# Fitting a minibinder to the helices and loops of a polyketide cyclase

The surface that the binder covered was a patchwork of helices and loops, with hydrophobic side chains lying among lysines and an arginine. It belonged to our target, a polyketide cyclase from Streptomyces.

The target sequence was: MGKFSLTHDIQVSAADVWALLLDRSFAERTFGEIYRQYTVTEQSDSGQTVIRKAILEPAADFPGPLAKVLGSGYREAEESNFDTPQSLWSWKRVPSTLSDKVRMEGVVRIEEAGGGHSRMVTEIDIEARIFGIGGLFESTFEKRYREDWDKLAIALNKG

The starting minibinder, 64 residues long, was: MTIEEQIRELARRFIAAAAAGDQAEGKRLHEIWDRMDLTEEQNRDMLAFLAELSDDYYRKFPNQ

All structures and binding outcomes here were predicted by a model, and none was measured. At each step, substitutions were made in the best binder so far, which we will call the reference.

## Ala18 to Gly

Ala18 to Gly was predicted to improve binding. The starting design had no reliable placement on the target, whereas Gly18, in the binder's first helix, just grazed target Phe131. Removing a methyl group may have made room for that ring. This variant became the reference.

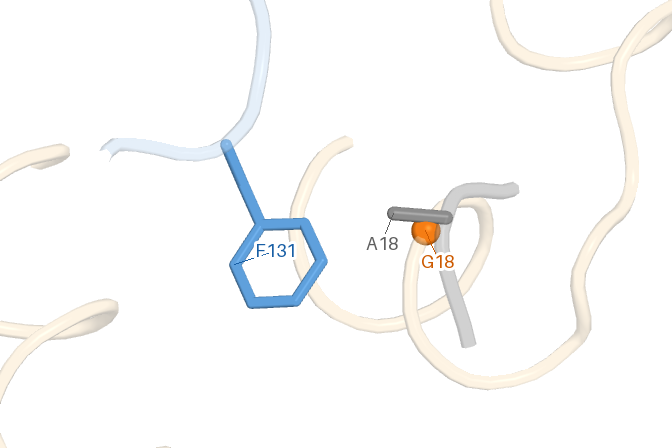
Ala18 to Gly is shown beside target Phe131, with the old side chain gray, the new one orange and target residues blue. The close-ups each come from a single predicted structure, whose polar contacts are dashed; only those that persist from model to model count as bonds in the text.

## Trp33 to Phe

When Trp33 to Phe was introduced, predicted binding improved greatly. In the second helix, tryptophan had rested against target Val69 and Ile133. Phenylalanine lay against Pro65, Lys68 and Val69 of the target, and binder Asp34 now met target Gly64. The backbones of binder residues 33, 34 and 36 all gained hydrogen bonds to target Lys68, suggesting that the smaller ring let this whole stretch settle closer. Phe33 was carried forward.

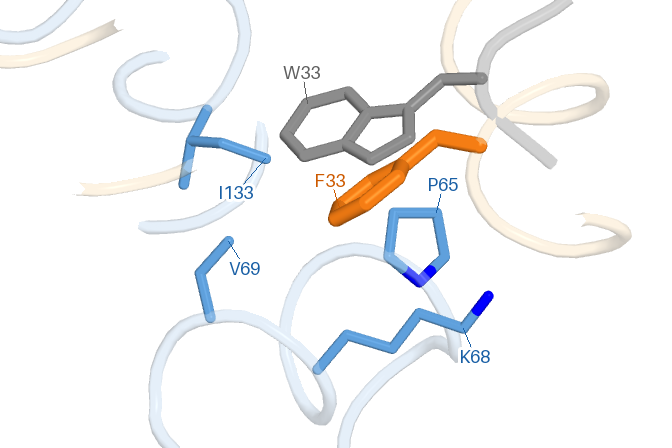
Trp33 to Phe is shown with target Pro65, Lys68, Val69 and Ile133.

## Tyr58 to Arg

The prediction for Tyr58 to Arg was a large loss. Tyrosine, in the third helix, had leaned on target Arg129 and Phe131, but the variant could not be placed with confidence. Trading an aromatic ring for a positive charge beside another arginine was plausibly the trouble, and Tyr58 stayed.

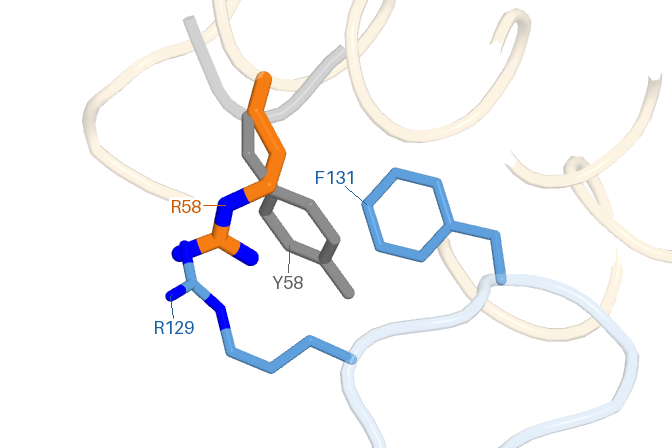
Tyr58 to Arg is shown with target Arg129 and Phe131.

## Gly18 to Arg and Gln64 to Tyr

The variant with Gly18 to Arg and Gln64 to Tyr was predicted to bind far less strongly than the reference. Gly18 had brushed target Phe131, and the backbone of binder Gln64 had hydrogen-bonded to target Arg129. No convincing complex remained, and both were dropped. Arginine may have crowded the ring, but the two effects could not be separated.

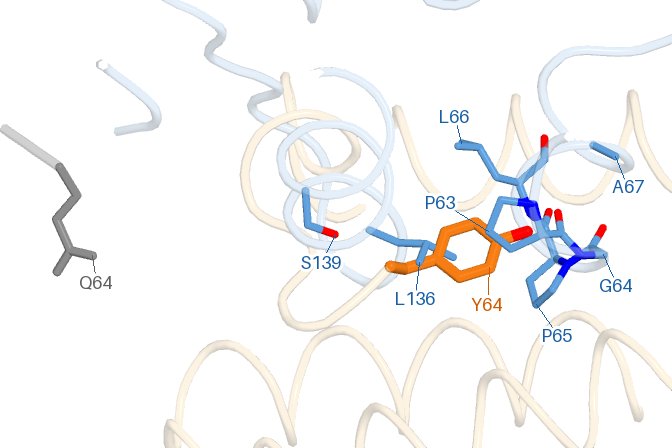
Gln64 to Tyr is overlaid on the reference pose, with target residues including Pro63, Pro65 and Leu136.

## Phe33 to Ile

Phe33 to Ile made a much weaker predicted binder. The ring's fit against target Pro65, Lys68 and Val69 gave way to an uncertain placement. Isoleucine is hydrophobic too, but branched, so the site seemed to need a flat face. The reference kept Phe33.

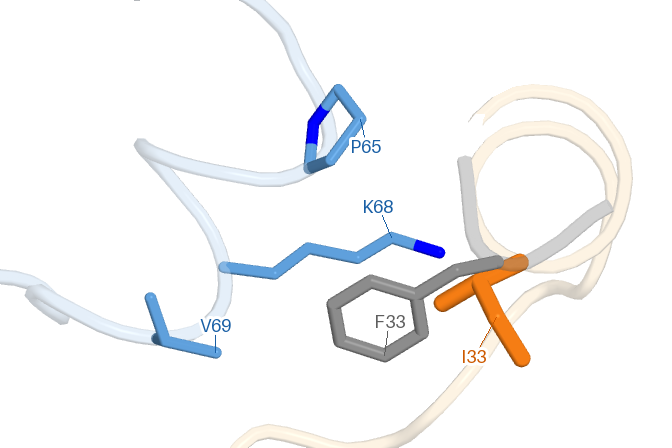
Phe33 to Ile is overlaid on the reference pose beside target Pro65, Lys68 and Val69.

## Phe33 to Lys

Phe33 to Lys was expected to impair binding severely. Again no dependable arrangement emerged, and the substitution was discarded. A flexible, charged chain was presumably a poor cover for target Pro65 and Val69, and target Lys68 may have repelled it.

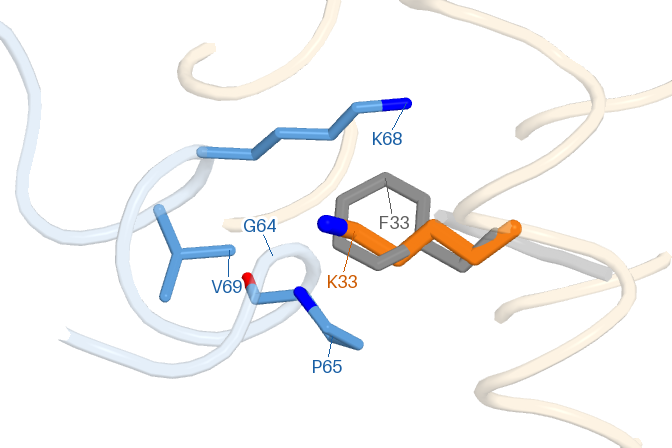
Phe33 to Lys is overlaid on the reference pose beside target Gly64, Pro65, Lys68 and Val69.

## Asn43 to Lys

When Asn43 to Lys was introduced, modelled binding weakened sharply. Asparagine had sat against target Lys68 from the third helix, while the variant had no clear docking position. Extra length and like charge could both have interfered, and Asn43 remained.

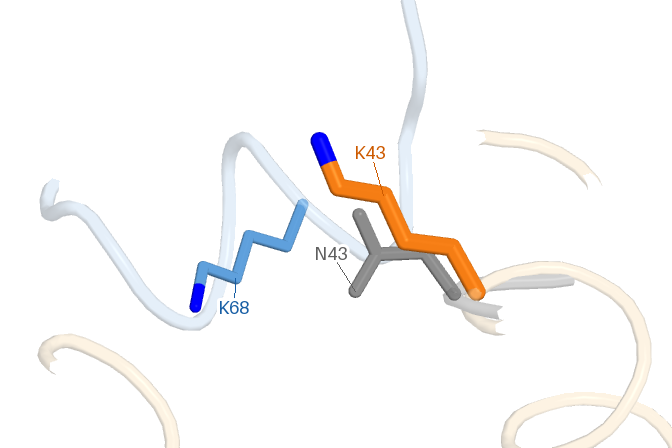
Asn43 to Lys is overlaid on the reference pose beside target Lys68.

## Gly18 to Ala

The computed result for Gly18 to Ala was a large loss. Glycine had only skimmed target Phe131, yet restoring the methyl group left the complex uncertain, even with binder Phe33 present. Glycine stayed, its value apparently lying in the space it left free.

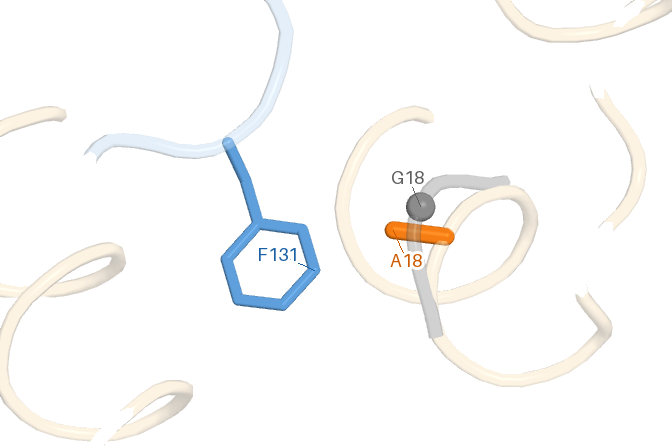
Gly18 to Ala is overlaid on the reference pose beside target Phe131.

## Ile15 to Tyr and Leu47 to Tyr

With Ile15 to Tyr and Leu47 to Tyr, the design was expected to bind far less strongly. Ile15 had touched target Phe131, and Leu47 had nestled against target Val69 and Leu98. The variant lacked a credible fit and was set aside. Either tyrosine might have been too bulky or polar for these hydrophobic spots.

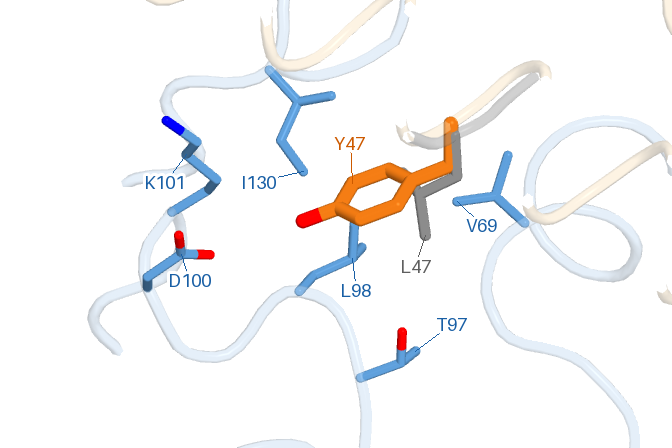
Leu47 to Tyr is shown with target residues including Val69, Leu98 and Ile130.

## Gly18 to Ala and Glu40 to Asp

Gly18 to Ala with Glu40 to Asp gave a much weaker predicted binder. Gly18 had adjoined target Phe131 and Glu40 had hydrogen-bonded to target Ser72, but now no placement was trustworthy. Aspartate may have been too short, though Ala18 alone had already caused such a loss. Neither was kept.

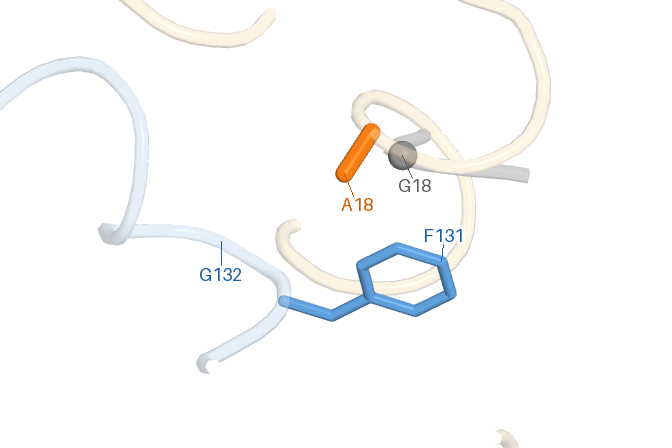
Gly18 to Ala is shown with target Phe131 and Gly132.

## Glu52 to Lys and Tyr58 to Phe

Glu52 to Lys with Tyr58 to Phe was predicted to improve binding. Binder position 52 had no persistent target contact before or after, and Phe58 met target Arg129 and Phe131 as tyrosine had. The contacts therefore did not explain the gain, and neither the charge reversal nor the lost hydroxyl could take the credit. Both entered the reference.

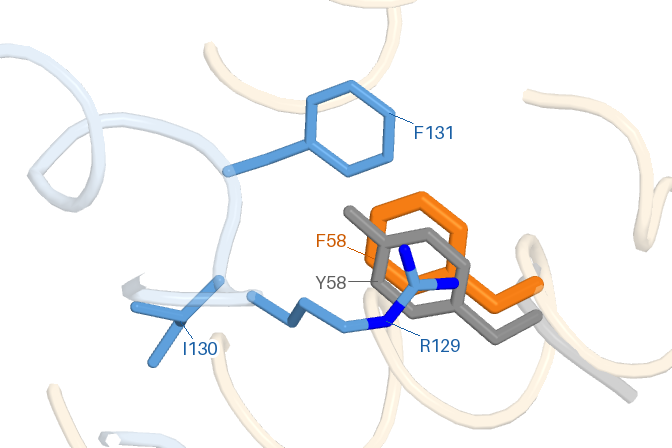
Tyr58 to Phe is shown with target Arg129, Ile130 and Phe131.

## Asp34 to Ala and Asp55 to Ser

When Asp34 to Ala and Asp55 to Ser were introduced, predicted binding fell steeply. Asp34 had lain against target Gly64 and Pro65, its backbone hydrogen-bonded to target Lys68, while Asp55 had formed a salt bridge with target Lys101. The variant could not be docked reliably and was dropped. Removing acids near lysines plausibly hurt, though either substitution could have been responsible.

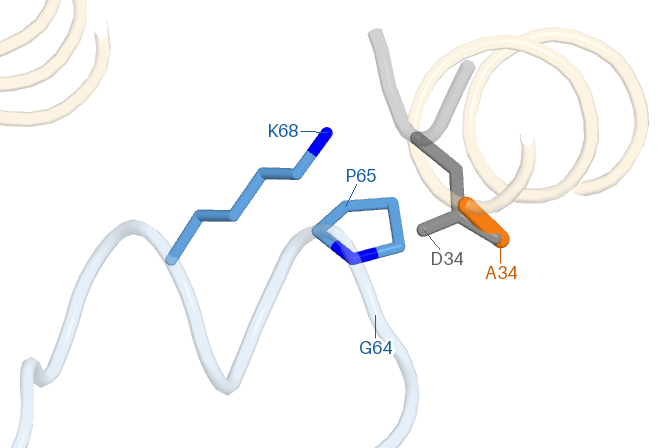
Asp34 to Ala is shown with target Gly64, Pro65 and Lys68.

## His30 to Leu

The prediction for His30 to Leu was essentially no change. Leucine preserved the second helix's contact with target Pro65 and Leu136 but gave up a hydrogen bond to the backbone of target Gly132. Better hydrophobic packing may have offset that loss. The reference retained His30.

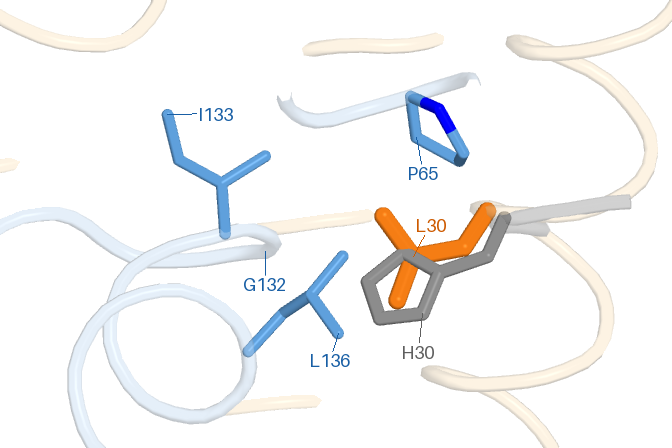
His30 to Leu is shown with target Pro65, Gly132, Ile133 and Leu136.

## Met46 to Phe

The Met46 to Phe variant was computed to bind less strongly than the reference. Methionine had made no lasting target contact. Phenylalanine reached target Val69, but binder His30 lost touch with target Pro65. The added bulk perhaps nudged the neighbouring helix, so that one contact came at the price of another. Met46 stayed.

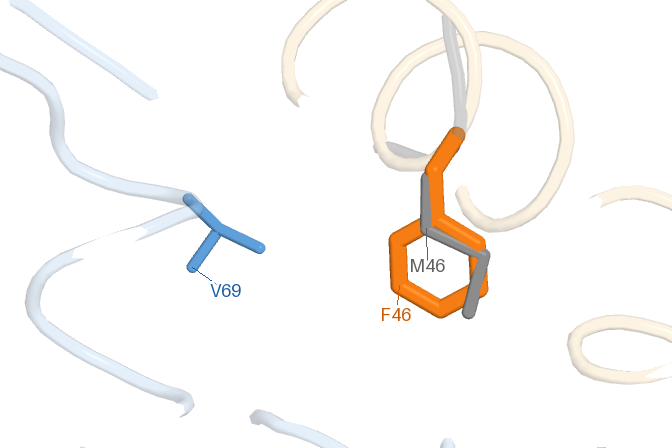
Met46 to Phe is shown with target Val69.

## Phe14 to Trp

Phe14 to Trp made a far weaker predicted binder. Phenylalanine had lain against target Gly132, while the variant found no convincing position. A ring resting on glycine sits close to the backbone, which likely left little room for tryptophan. Phe14 was retained.

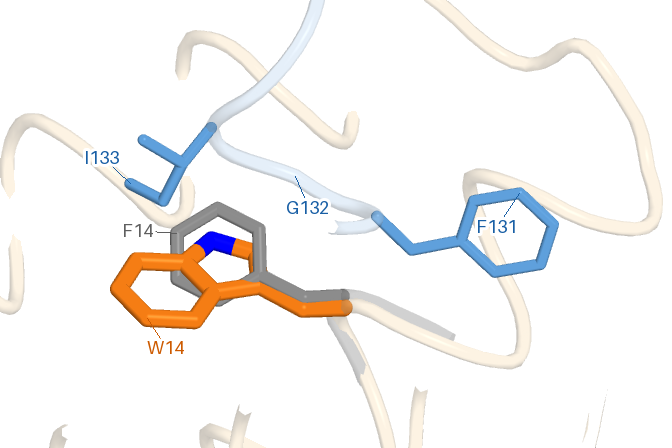
Phe14 to Trp is shown with target Phe131, Gly132 and Ile133.

## Asn43 to Asp and Phe58 to Tyr

Asn43 to Asp with Phe58 to Tyr was expected to impair binding greatly. Asn43 had contacted target Lys68, and Phe58 target Arg129 and Phe131. The new complex was uncertain, and the pair was rejected. Because earlier references had tolerated Tyr58, suspicion fell on Asp43, although it was never tested alone. An opposite charge near a lysine was apparently no guarantee of a gain.

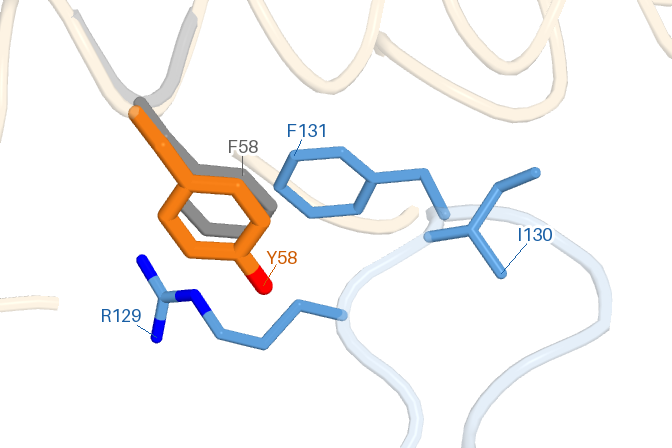
Phe58 to Tyr is overlaid on the reference pose beside target Arg129, Ile130 and Phe131.

## Gly26 to Asn and His30 to Leu

When Gly26 to Asn and His30 to Leu were introduced, modelled binding improved. Gly26 had made no stable target contact, whereas Asn26 touched target Gly132 and hydrogen-bonded to its backbone. Leu30 lost histidine's bond to that same residue but still covered target Pro65 and Leu136. Since Leu30 alone had been neutral, Asn26 plausibly tipped the balance by replacing the missing bond. Both were carried forward.

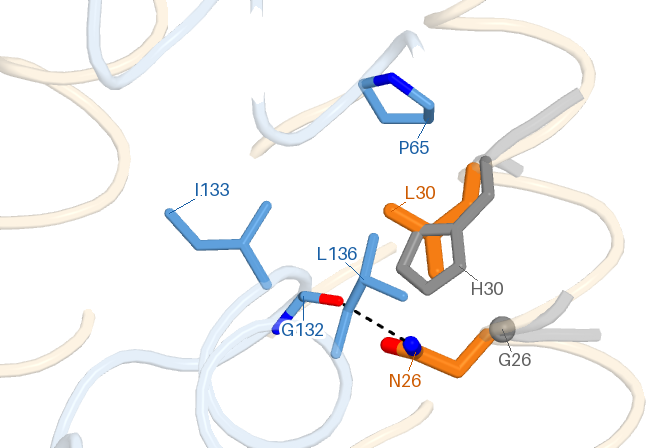
Gly26 to Asn and His30 to Leu are shown with target Pro65, Gly132, Ile133 and Leu136.

## Ile15 to Val

The computed result for Ile15 to Val was no appreciable change. Both side chains reached target Phe131, so isoleucine's extra carbon seemed to add little. The reference kept Ile15.

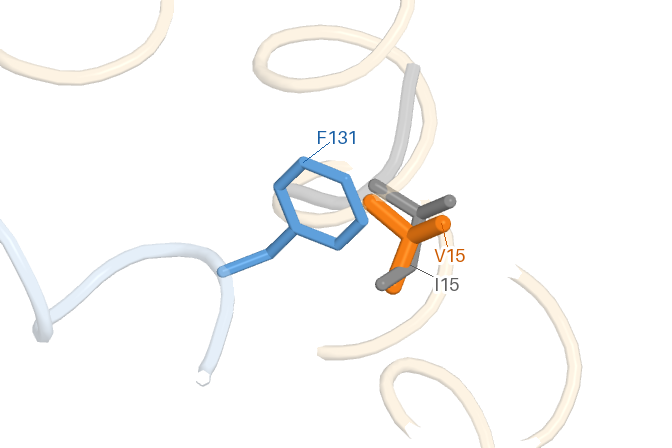
Ile15 to Val is shown with target Phe131.

## The substitutions taken together

The best design combined Ala18 to Gly, Gly26 to Asn, His30 to Leu, Trp33 to Phe, Glu52 to Lys and Tyr58 to Phe. It was predicted to bind far better than the start, with a confidently modelled interface.

Its sequence was: MTIEEQIRELARRFIAAGAAGDQAENKRLLEIFDRMDLTEEQNRDMLAFLAKLSDDYFRKFPNQ

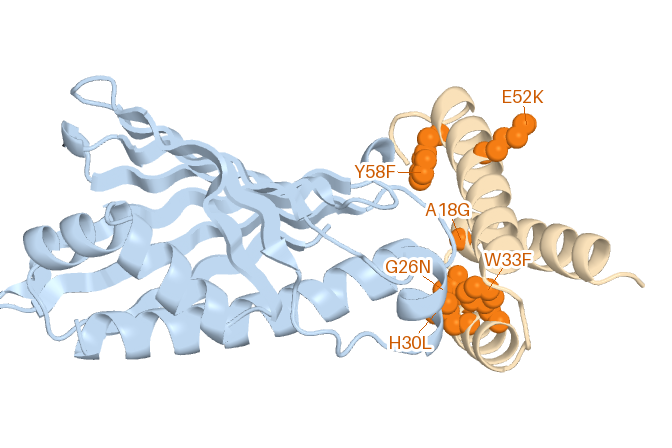
The final complex is shown with the target pale blue, the binder pale orange and side chains that differ from the start as orange spheres.

So what did this target want? Around its Phe131 loop, the predictions favored a close hydrophobic fit from the binder: phenylalanine at 14 and 58, isoleucine or valine at 15, and glycine at 18. Binder Leu50, Ser54 and Tyr57 also lined this loop but were never varied. Nearby, the favored pairing was Asn26, bonding to the backbone of target Gly132, with Leu30 supplying a nonpolar surface.

On the target helix bearing Pro65, Lys68 and Val69, the predictions favored a single flat ring at binder position 33, with the adjacent backbone free to accept hydrogen bonds from the lysine. They also favored keeping neutral Asn43 and, on evidence from paired substitutions only, the binder's Leu47 and its acids at 34, 40 and 55.

The binder substitutions to avoid, by these predictions, were any side chain at 18, tryptophan at 14 or 33, isoleucine at 33, phenylalanine at 46, and positive charge at 33, 43 or 58, where the target already presented its own.